# Nanobody mutations at the surface of a DNA base-flipping protein

The target was a bacterial DNA base-flipping protein.

Target sequence: MSEVDNFRQRVFQILAAIPEGQVTTYGDVAKLAGSPRAARQVGGVLKKLPEGSTLPWYRVVNRHGEISLQGEDFKRQRQALLAEGIIFQKGKIDLLKYGWKL

Starting nanobody, numbered sequentially rather than by an antibody scheme: QLQLVESGGGLVQPGGSLRLSCEASGFTVSDLFMAWYRQAPGKQRELVAFIIGEGSANYADSVKGRFTISRDNAKNTVYLQMNSLRPEDTAIYYCAKLEVEGRITPTFYWGKGTPVTVSS

The predicted pose of the binder on its target:
Amino acid sequence: MSEVDNFRQRVFQILAAIPEGQVTTYGDVAKLAGSPRAARQVGGVLKKLPEGSTLPWYRVVNRHGEISLQGEDFKRQRQALLAEGIIFQKGKIDLLKYGWKL
Amino acid sequence: QLQLVESGGGLVQPGGSLRLSCEASGFTVSDLFMAWYRQAPGKQRELVAFIIGEGSANYADSVKGRFTISRDNAKNTVYLQMNSLRPEDTAIYYCAKLEVEGRITPTFYWGKGTPVTVSS
């Protein structure tokens, strides 16, 4: 399995481990996947999830606790997080309260 | 077919040490997400440590510096070395394998657990 495929698989496994009602950041996923400088690459992996995937891509936000997606993707992510009981304050999620403490 | 069997739990005094073992069958532990979780009475099961890829070890803040996860591929076994144990470490410890089938559906495979009690 290529190194690119290994990184994608590690990202998928980390996504699956994020508990409902909690979030993490692109940078933390990259660090947990063993490539701490690869936050942008995590974003690319999440955009390429197959249709029908149940992996919780929406539990990943930027380092400020904000949704970085735009348009319909922003709405989908926001709605999914609200459904899990996460509250936004001025467009931000309180990472001290909702952040994954791994 | 696919099994995870934990062992090494028991009763230990505060400050003591235990080494948990997770022997796998039906699959190879190398290059996979392998983890230890724990569940205390009345609490949700929580991730304690995991190893992914070529030995990248990650730990919950509550155990960092005290616990070490490791893998012995020749024995197809994952370990959790637990040092400086505290009463709050009391829980049933579960070995877990996480697989993401076809990049669509995550599946957790759990062992039966091994109980750890830290008490005077």

All structures and binding effects described here were computed, not measured.

## Step 1: L to Y at position 98

With L to Y at position 98 included, the binder was predicted to underperform the parent sequence, initially the starting design. Binder L98, in CDR3, had rested against target helix residues Q13 and A16. Tyrosine also reached A17, but binder I104 lost its hydrogen bonding to target T54, suggesting that the ring displaced the loop. Leucine stayed.

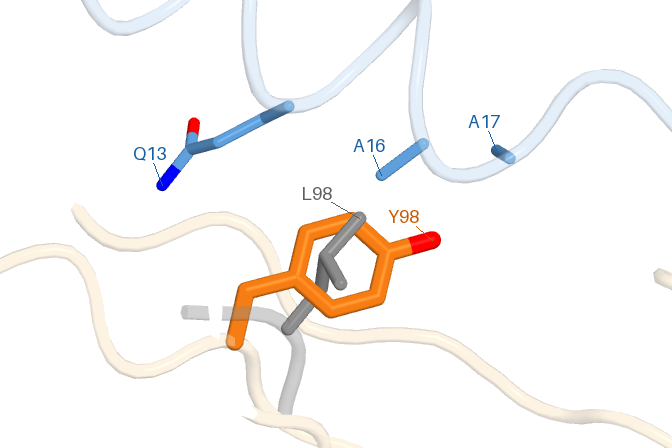
L (gray) to Y (orange) at position 98, beside target Q13, A16 and A17 (blue). The close-ups each come from a single predicted structure, whose polar contacts are dashed; the text counts only contacts that most of the models share.

## Step 2: N to M at position 58, R to L at position 103

The predicted binding outlook for these mutations was neutral, and neither was kept. In CDR2, methionine retained asparagine's contact with target L32 and added W100 and L102. In CDR3, leucine removed a positive charge near target R8 while preserving contacts with F12, P50 and S53. These apparent advantages brought no net gain.

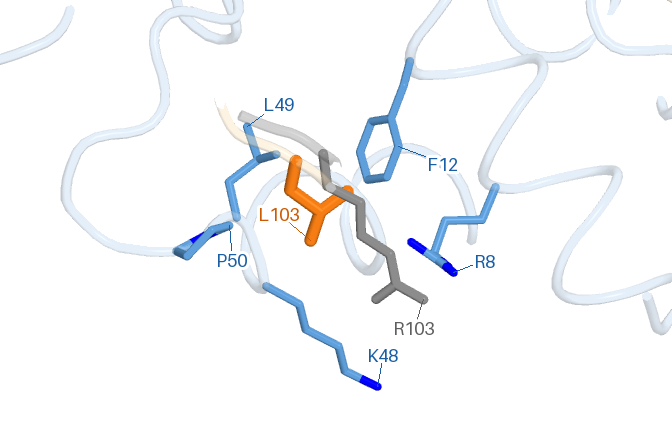
R to L at position 103, near target R8, F12 and P50.

## Step 3: F to N at position 50, N to G at position 58

These CDR2 substitutions sharply reduced predicted affinity and were dropped. Binder F50 had lain against target L32 and L102, and binder N58 against L32. The variant could not be placed reliably. Lost hydrophobic coverage was a plausible cause, although neither mutation was isolated.

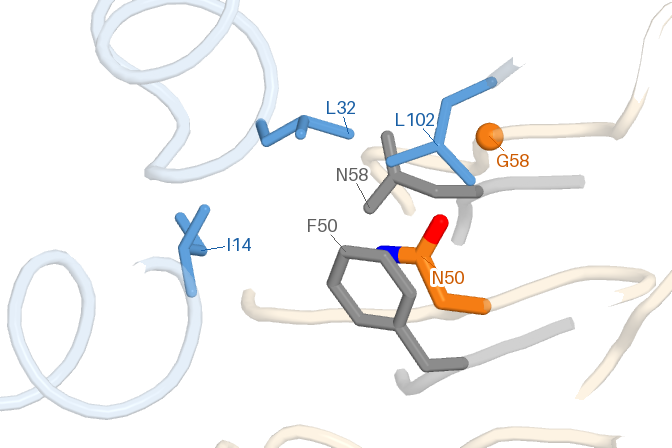
F to N at position 50 and N to G at position 58, with target I14, L32 and L102.

## Step 4: Y to L at position 59

When Y to L at position 59 was tried, modelled binding held steady. Either side chain only grazed target L102, so this CDR2 position apparently did not need a ring. The parent sequence stood.

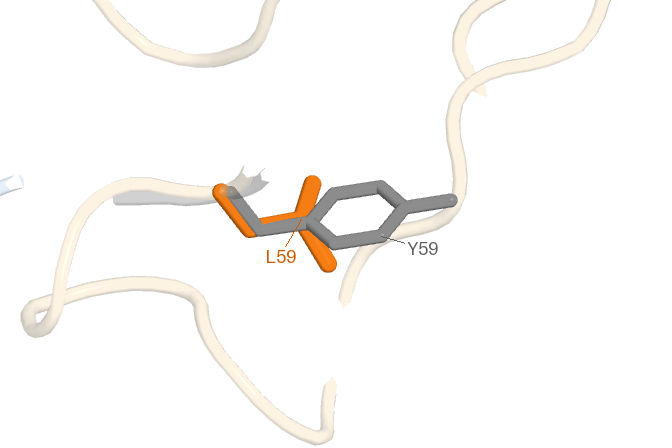
Y to L at position 59, with no target residue near enough to show.

## Step 5: Y to R at position 59, R to W at position 103

With both mutations applied, binding was expected to be maintained. Binder position 59 remained peripheral. Tryptophan kept arginine's contacts with target F12, P50 and S53 and reached Q9 and Q13, while binder V100 lost target F12, perhaps an even trade. Neither mutation was retained.

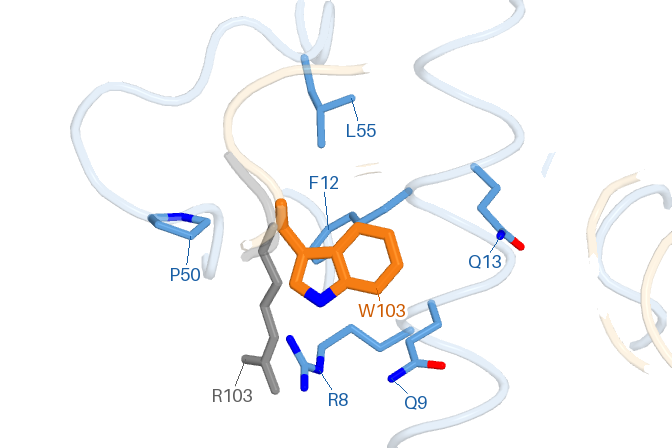
R to W at position 103, among target Q9, F12, Q13 and P50.

## Step 6: F to I at position 33, T to N at position 105

The computed verdict on this pair was strongly unfavorable, and it was discarded. Binder F33, in CDR1, had leaned on target Q13, whereas binder T105 only brushed target T54. That made loss of the ring the likelier cause, but no dependable structure emerged to confirm it.

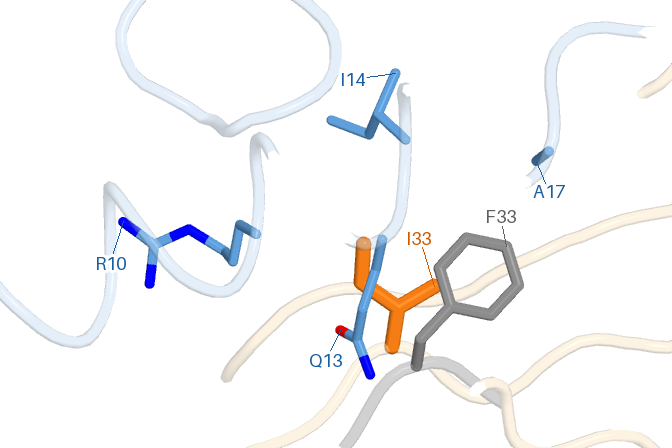
F to I at position 33, facing target R10, Q13, I14 and A17.

## Step 7: I to Y at position 52, V to W at position 100

As long as it carried these mutations, the binder was predicted to fall far behind the parent sequence. Binder I52 had met target R10 and Q13, and binder V100 had met target F12, Q13 and L55. Aromatic replacements may have crowded this helix face, though the resulting arrangement was uncertain. Both were dropped.

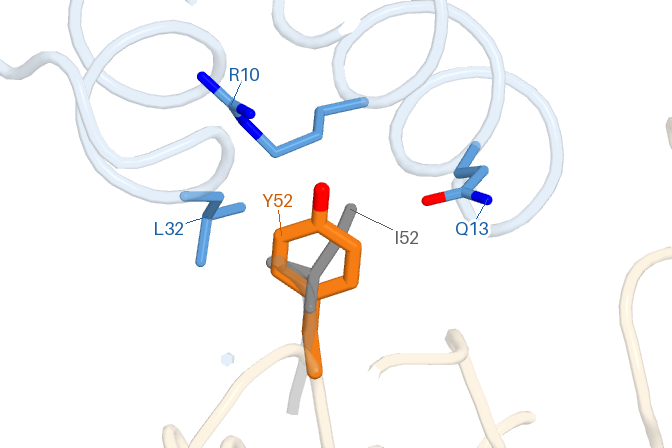
I to Y at position 52, near target R10, Q13 and L32.

## Step 8: I to L at position 52, G to D at position 53

The predicted outlook for this CDR2 pair was positive, and the variant became the parent sequence. Leucine kept isoleucine's contact with target R10 and exchanged Q13 for A33. Where glycine had made no lasting contact, aspartate formed a salt bridge with target R10. Binder N58 also gained a hydrogen bond to the target L32 backbone, while binder R103 disengaged. Charge pairing probably helped, but the mutations were not separated.

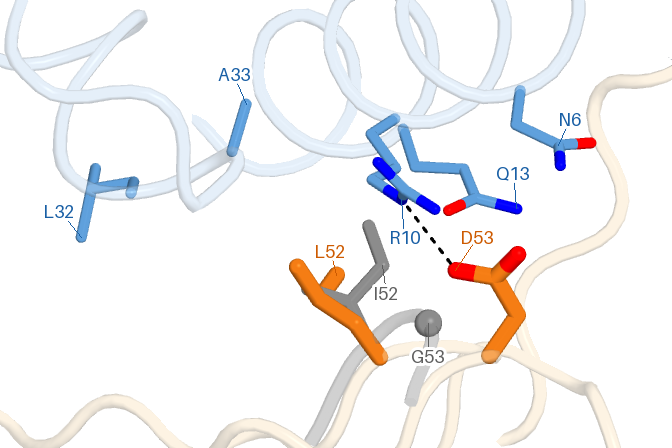
I to L at position 52 and G to D at position 53, with target R10, Q13, L32 and A33.

## Step 9: D to Y at position 53, E to M at position 54

When these mutations were tried, modelled binding dropped, and neither was kept. Both acidic residues had engaged target R10. Their replacements reached target N6 and made backbone hydrogen bonds, but the salt bridge vanished, as did the hydrogen bond from binder N58. The new contacts apparently failed to compensate.

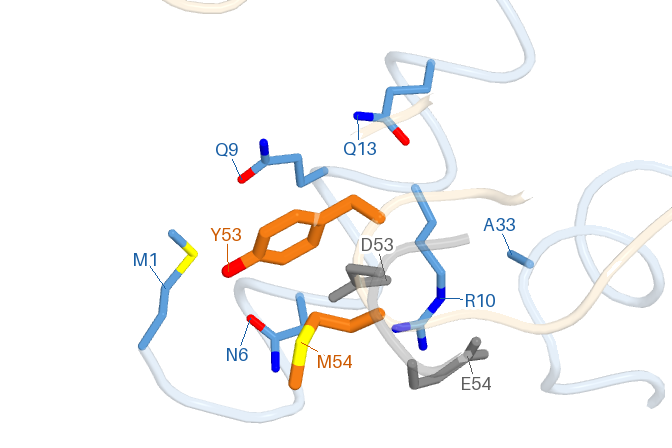
D to Y at position 53 and E to M at position 54, along target N6, Q9, R10 and Q13.

## Step 10: N to M at position 58

With N to M at position 58 applied alone, predicted binding was greatly reduced, so asparagine stayed. Methionine still touched target L32 but could not donate a hydrogen bond to its backbone. The parent sequence in step 2 had lacked that bond, which may explain why methionine was tolerated there.

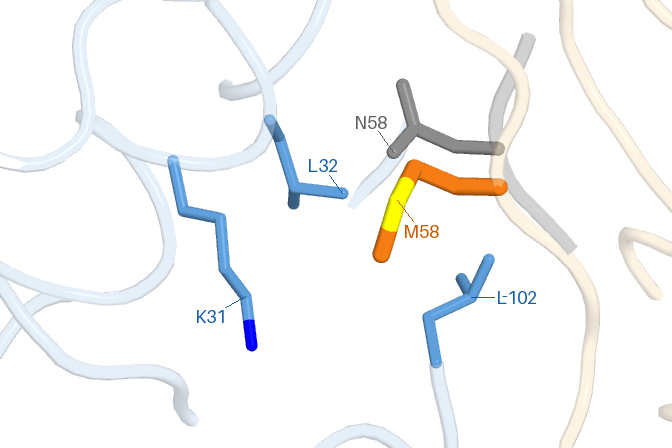
N to M at position 58, beside target K31, L32 and L102.

## Step 11: E to N at position 54

E to N at position 54 enhanced predicted affinity and entered the parent sequence. Asparagine preserved the contact with target R10 and added a hydrogen bond to the A33 backbone. Binder F33 and F50 also reached target A17 and I14, respectively. A short amide seemed to suit this helix end, where backbone carbonyls are often exposed.

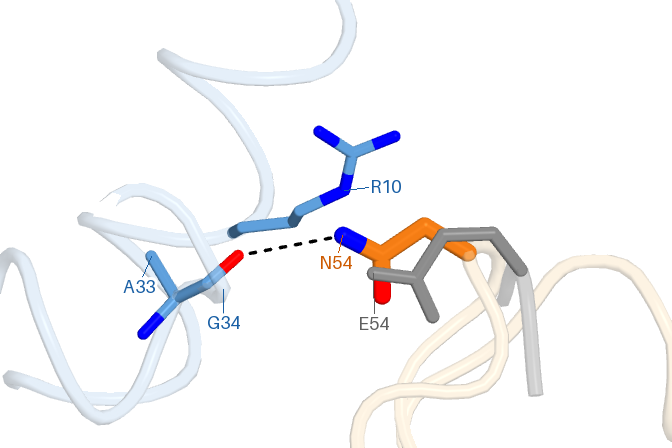
E to N at position 54, with target R10, A33 and G34.

## Step 12: R to A at position 103, F to V at position 108

The computed verdict on these CDR3 mutations was neutral, leaving the parent sequence unchanged. Unlike the disengaged arginine, alanine met target F12 and P50 and bonded through its backbone to S53. Valine lost phenylalanine's faint contact with target A16 and A17. Neither large side chain appeared essential.

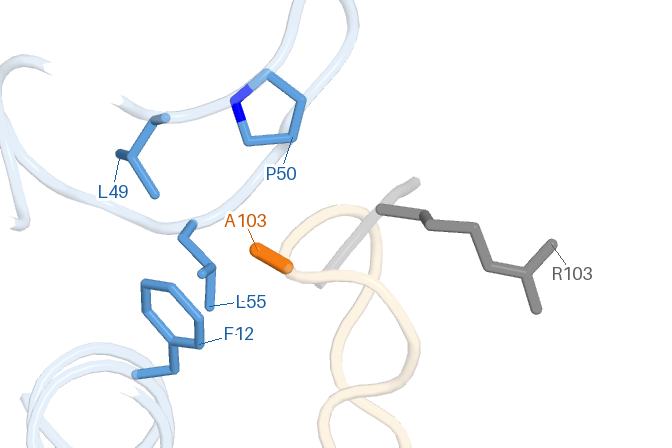
R to A at position 103, with the old binder overlaid on the new pose, near target F12, P50 and L55.

## Step 13: V to I at position 100

With V to I at position 100 included, the binder was predicted to track the parent sequence closely. Isoleucine added target L55 to valine's contacts with F12 and Q13, while binder F33 lost target A17. The site seemed to accept an extra carbon without rewarding it, and valine stayed.

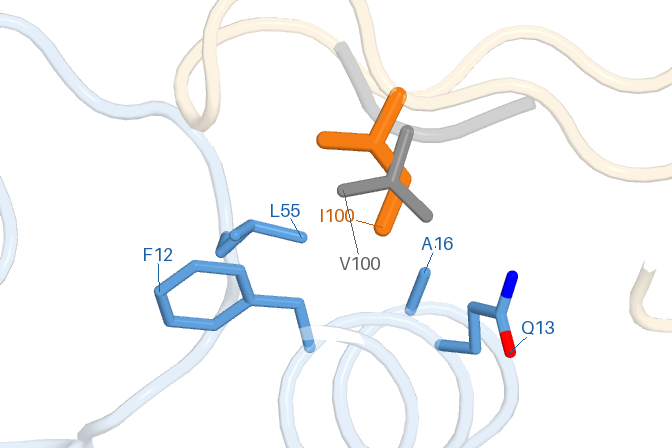
V to I at position 100, among target F12, Q13, A16 and L55.

## Step 14: N to Y at position 58, F to Y at position 108

The predicted outlook for these tyrosines was strongly negative, and neither was kept. Binder Y58 left target L32 for W100 and L102, which binder L47 ceased to contact. Hydrogen bonds formed from binder Y58 to target W100 and from the formerly marginal position 108 to the target A16 backbone, but apparently could not replace the lost anchoring.

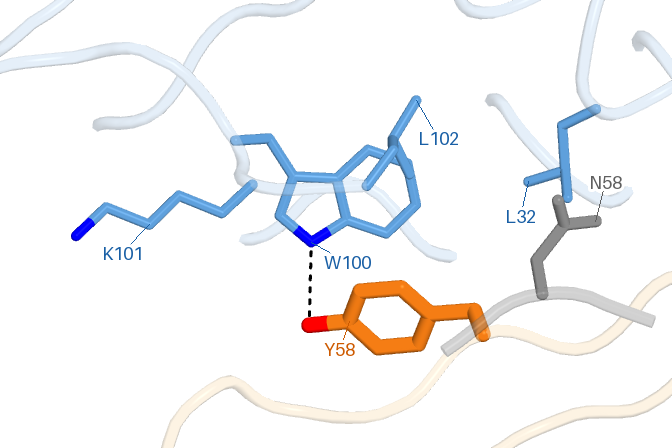
N to Y at position 58, near target L32, W100, K101 and L102.

## Step 15: S to R at position 56, N to R at position 58

These substitutions greatly reduced predicted affinity and were dropped. Binder R56 settled against target G34, which serine had only skimmed. Binder R58 touched target L32 and L102 without asparagine's hydrogen bond, and binder L47, F50 and L52 lost contacts. As in steps 10 and 14, the missing bond was a likely contributor.

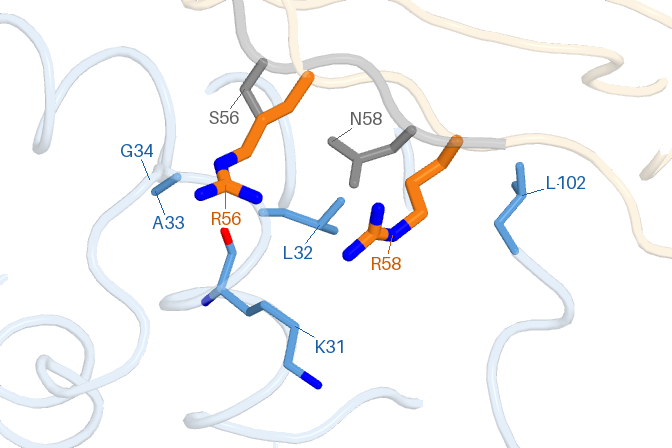
S to R at position 56 and N to R at position 58, with target L32, A33, G34 and L102.

## Step 16: D to S at position 53, R to A at position 103

When this pair was tried, modelled binding fell, and the parent sequence stood. Serine could not maintain the salt bridge to target R10, and binder N54 lost its hydrogen bond to target A33. Binder position 103 made no stable contact before or after, and alanine had been tolerated in step 12, so losing aspartate was the likelier cause.

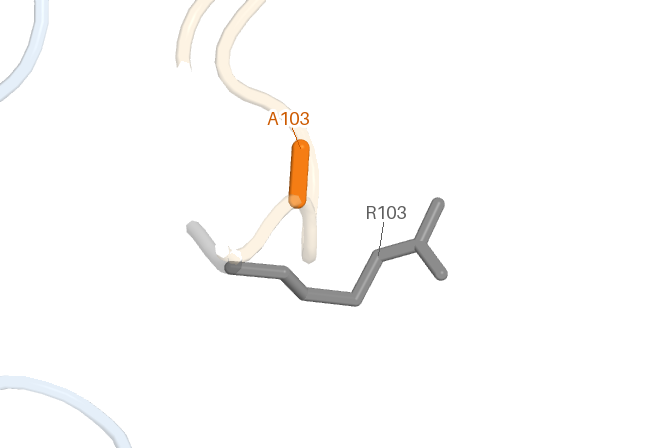
R to A at position 103, with no target residue near enough to show.

## Step 17: Y to H at position 59, R to G at position 103

With these mutations applied, predicted binding was enhanced, and both were kept. Histidine, like tyrosine, only grazed target L102. Glycine made a backbone hydrogen bond to target S53 that arginine had lost, and binder D53 added close contact with target R10. Glycine's flexibility may have helped, but alanine had made the same bond without benefit, so the contacts did not fully explain the gain.

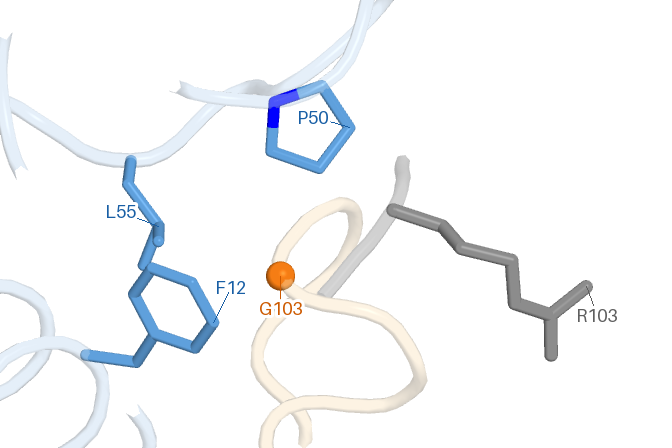
R to G at position 103, with the old binder overlaid on the new pose, near target F12, P50 and L55.

## The resulting design

The step 17 variant was the best overall, predicted to bind far better than the start. It carried L52, D53, N54, H59 and G103.

Final sequence: QLQLVESGGGLVQPGGSLRLSCEASGFTVSDLFMAWYRQAPGKQRELVAFILDNGSANHADSVKGRFTISRDNAKNTVYLQMNSLRPEDTAIYYCAKLEVEGGITPTFYWGKGTPVTVSS

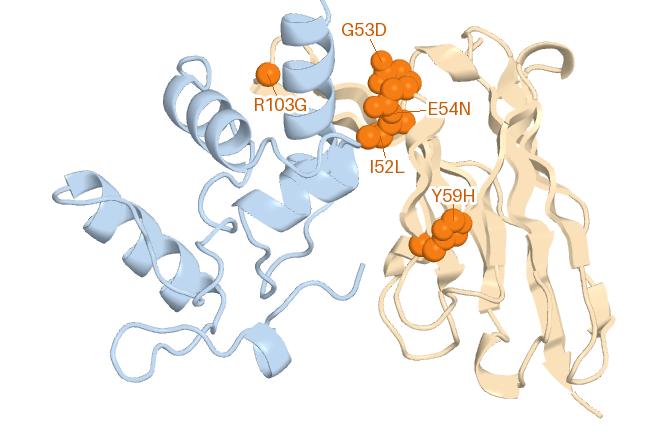
The final complex, with the target pale blue, the binder pale orange and the changed side chains as orange spheres.

## What the predictions favored

In CDR2, the predictions favored short polar side chains with specific partners: binder D53 for the charge of target R10, and binder N54 and N58 for the backbone of target A33 and L32.

Hydrophobic residues carried much of the remaining interface. Binder F33 and F50 laid rings against the target helices, and framework L47 covered target W100 and L102. In CDR3, aliphatic L98, V100 and P106 fitted the target surface around F12, Q13, A16 and L55, while the backbone of binder G103 and I104 bonded to target S53 and T54. Binder positions 59 and 103 tolerated varied side chains, with histidine and glycine favored as a pair.

The predictions argued against removing the charge at binder position 53, replacing a hydrogen-bonded N58 or placing tyrosine at 98. Paired mutations also cautioned against losing the rings at 33 and 50 or adding rings at 52 and 100. Extra contact seldom helped when it cost an established polar interaction.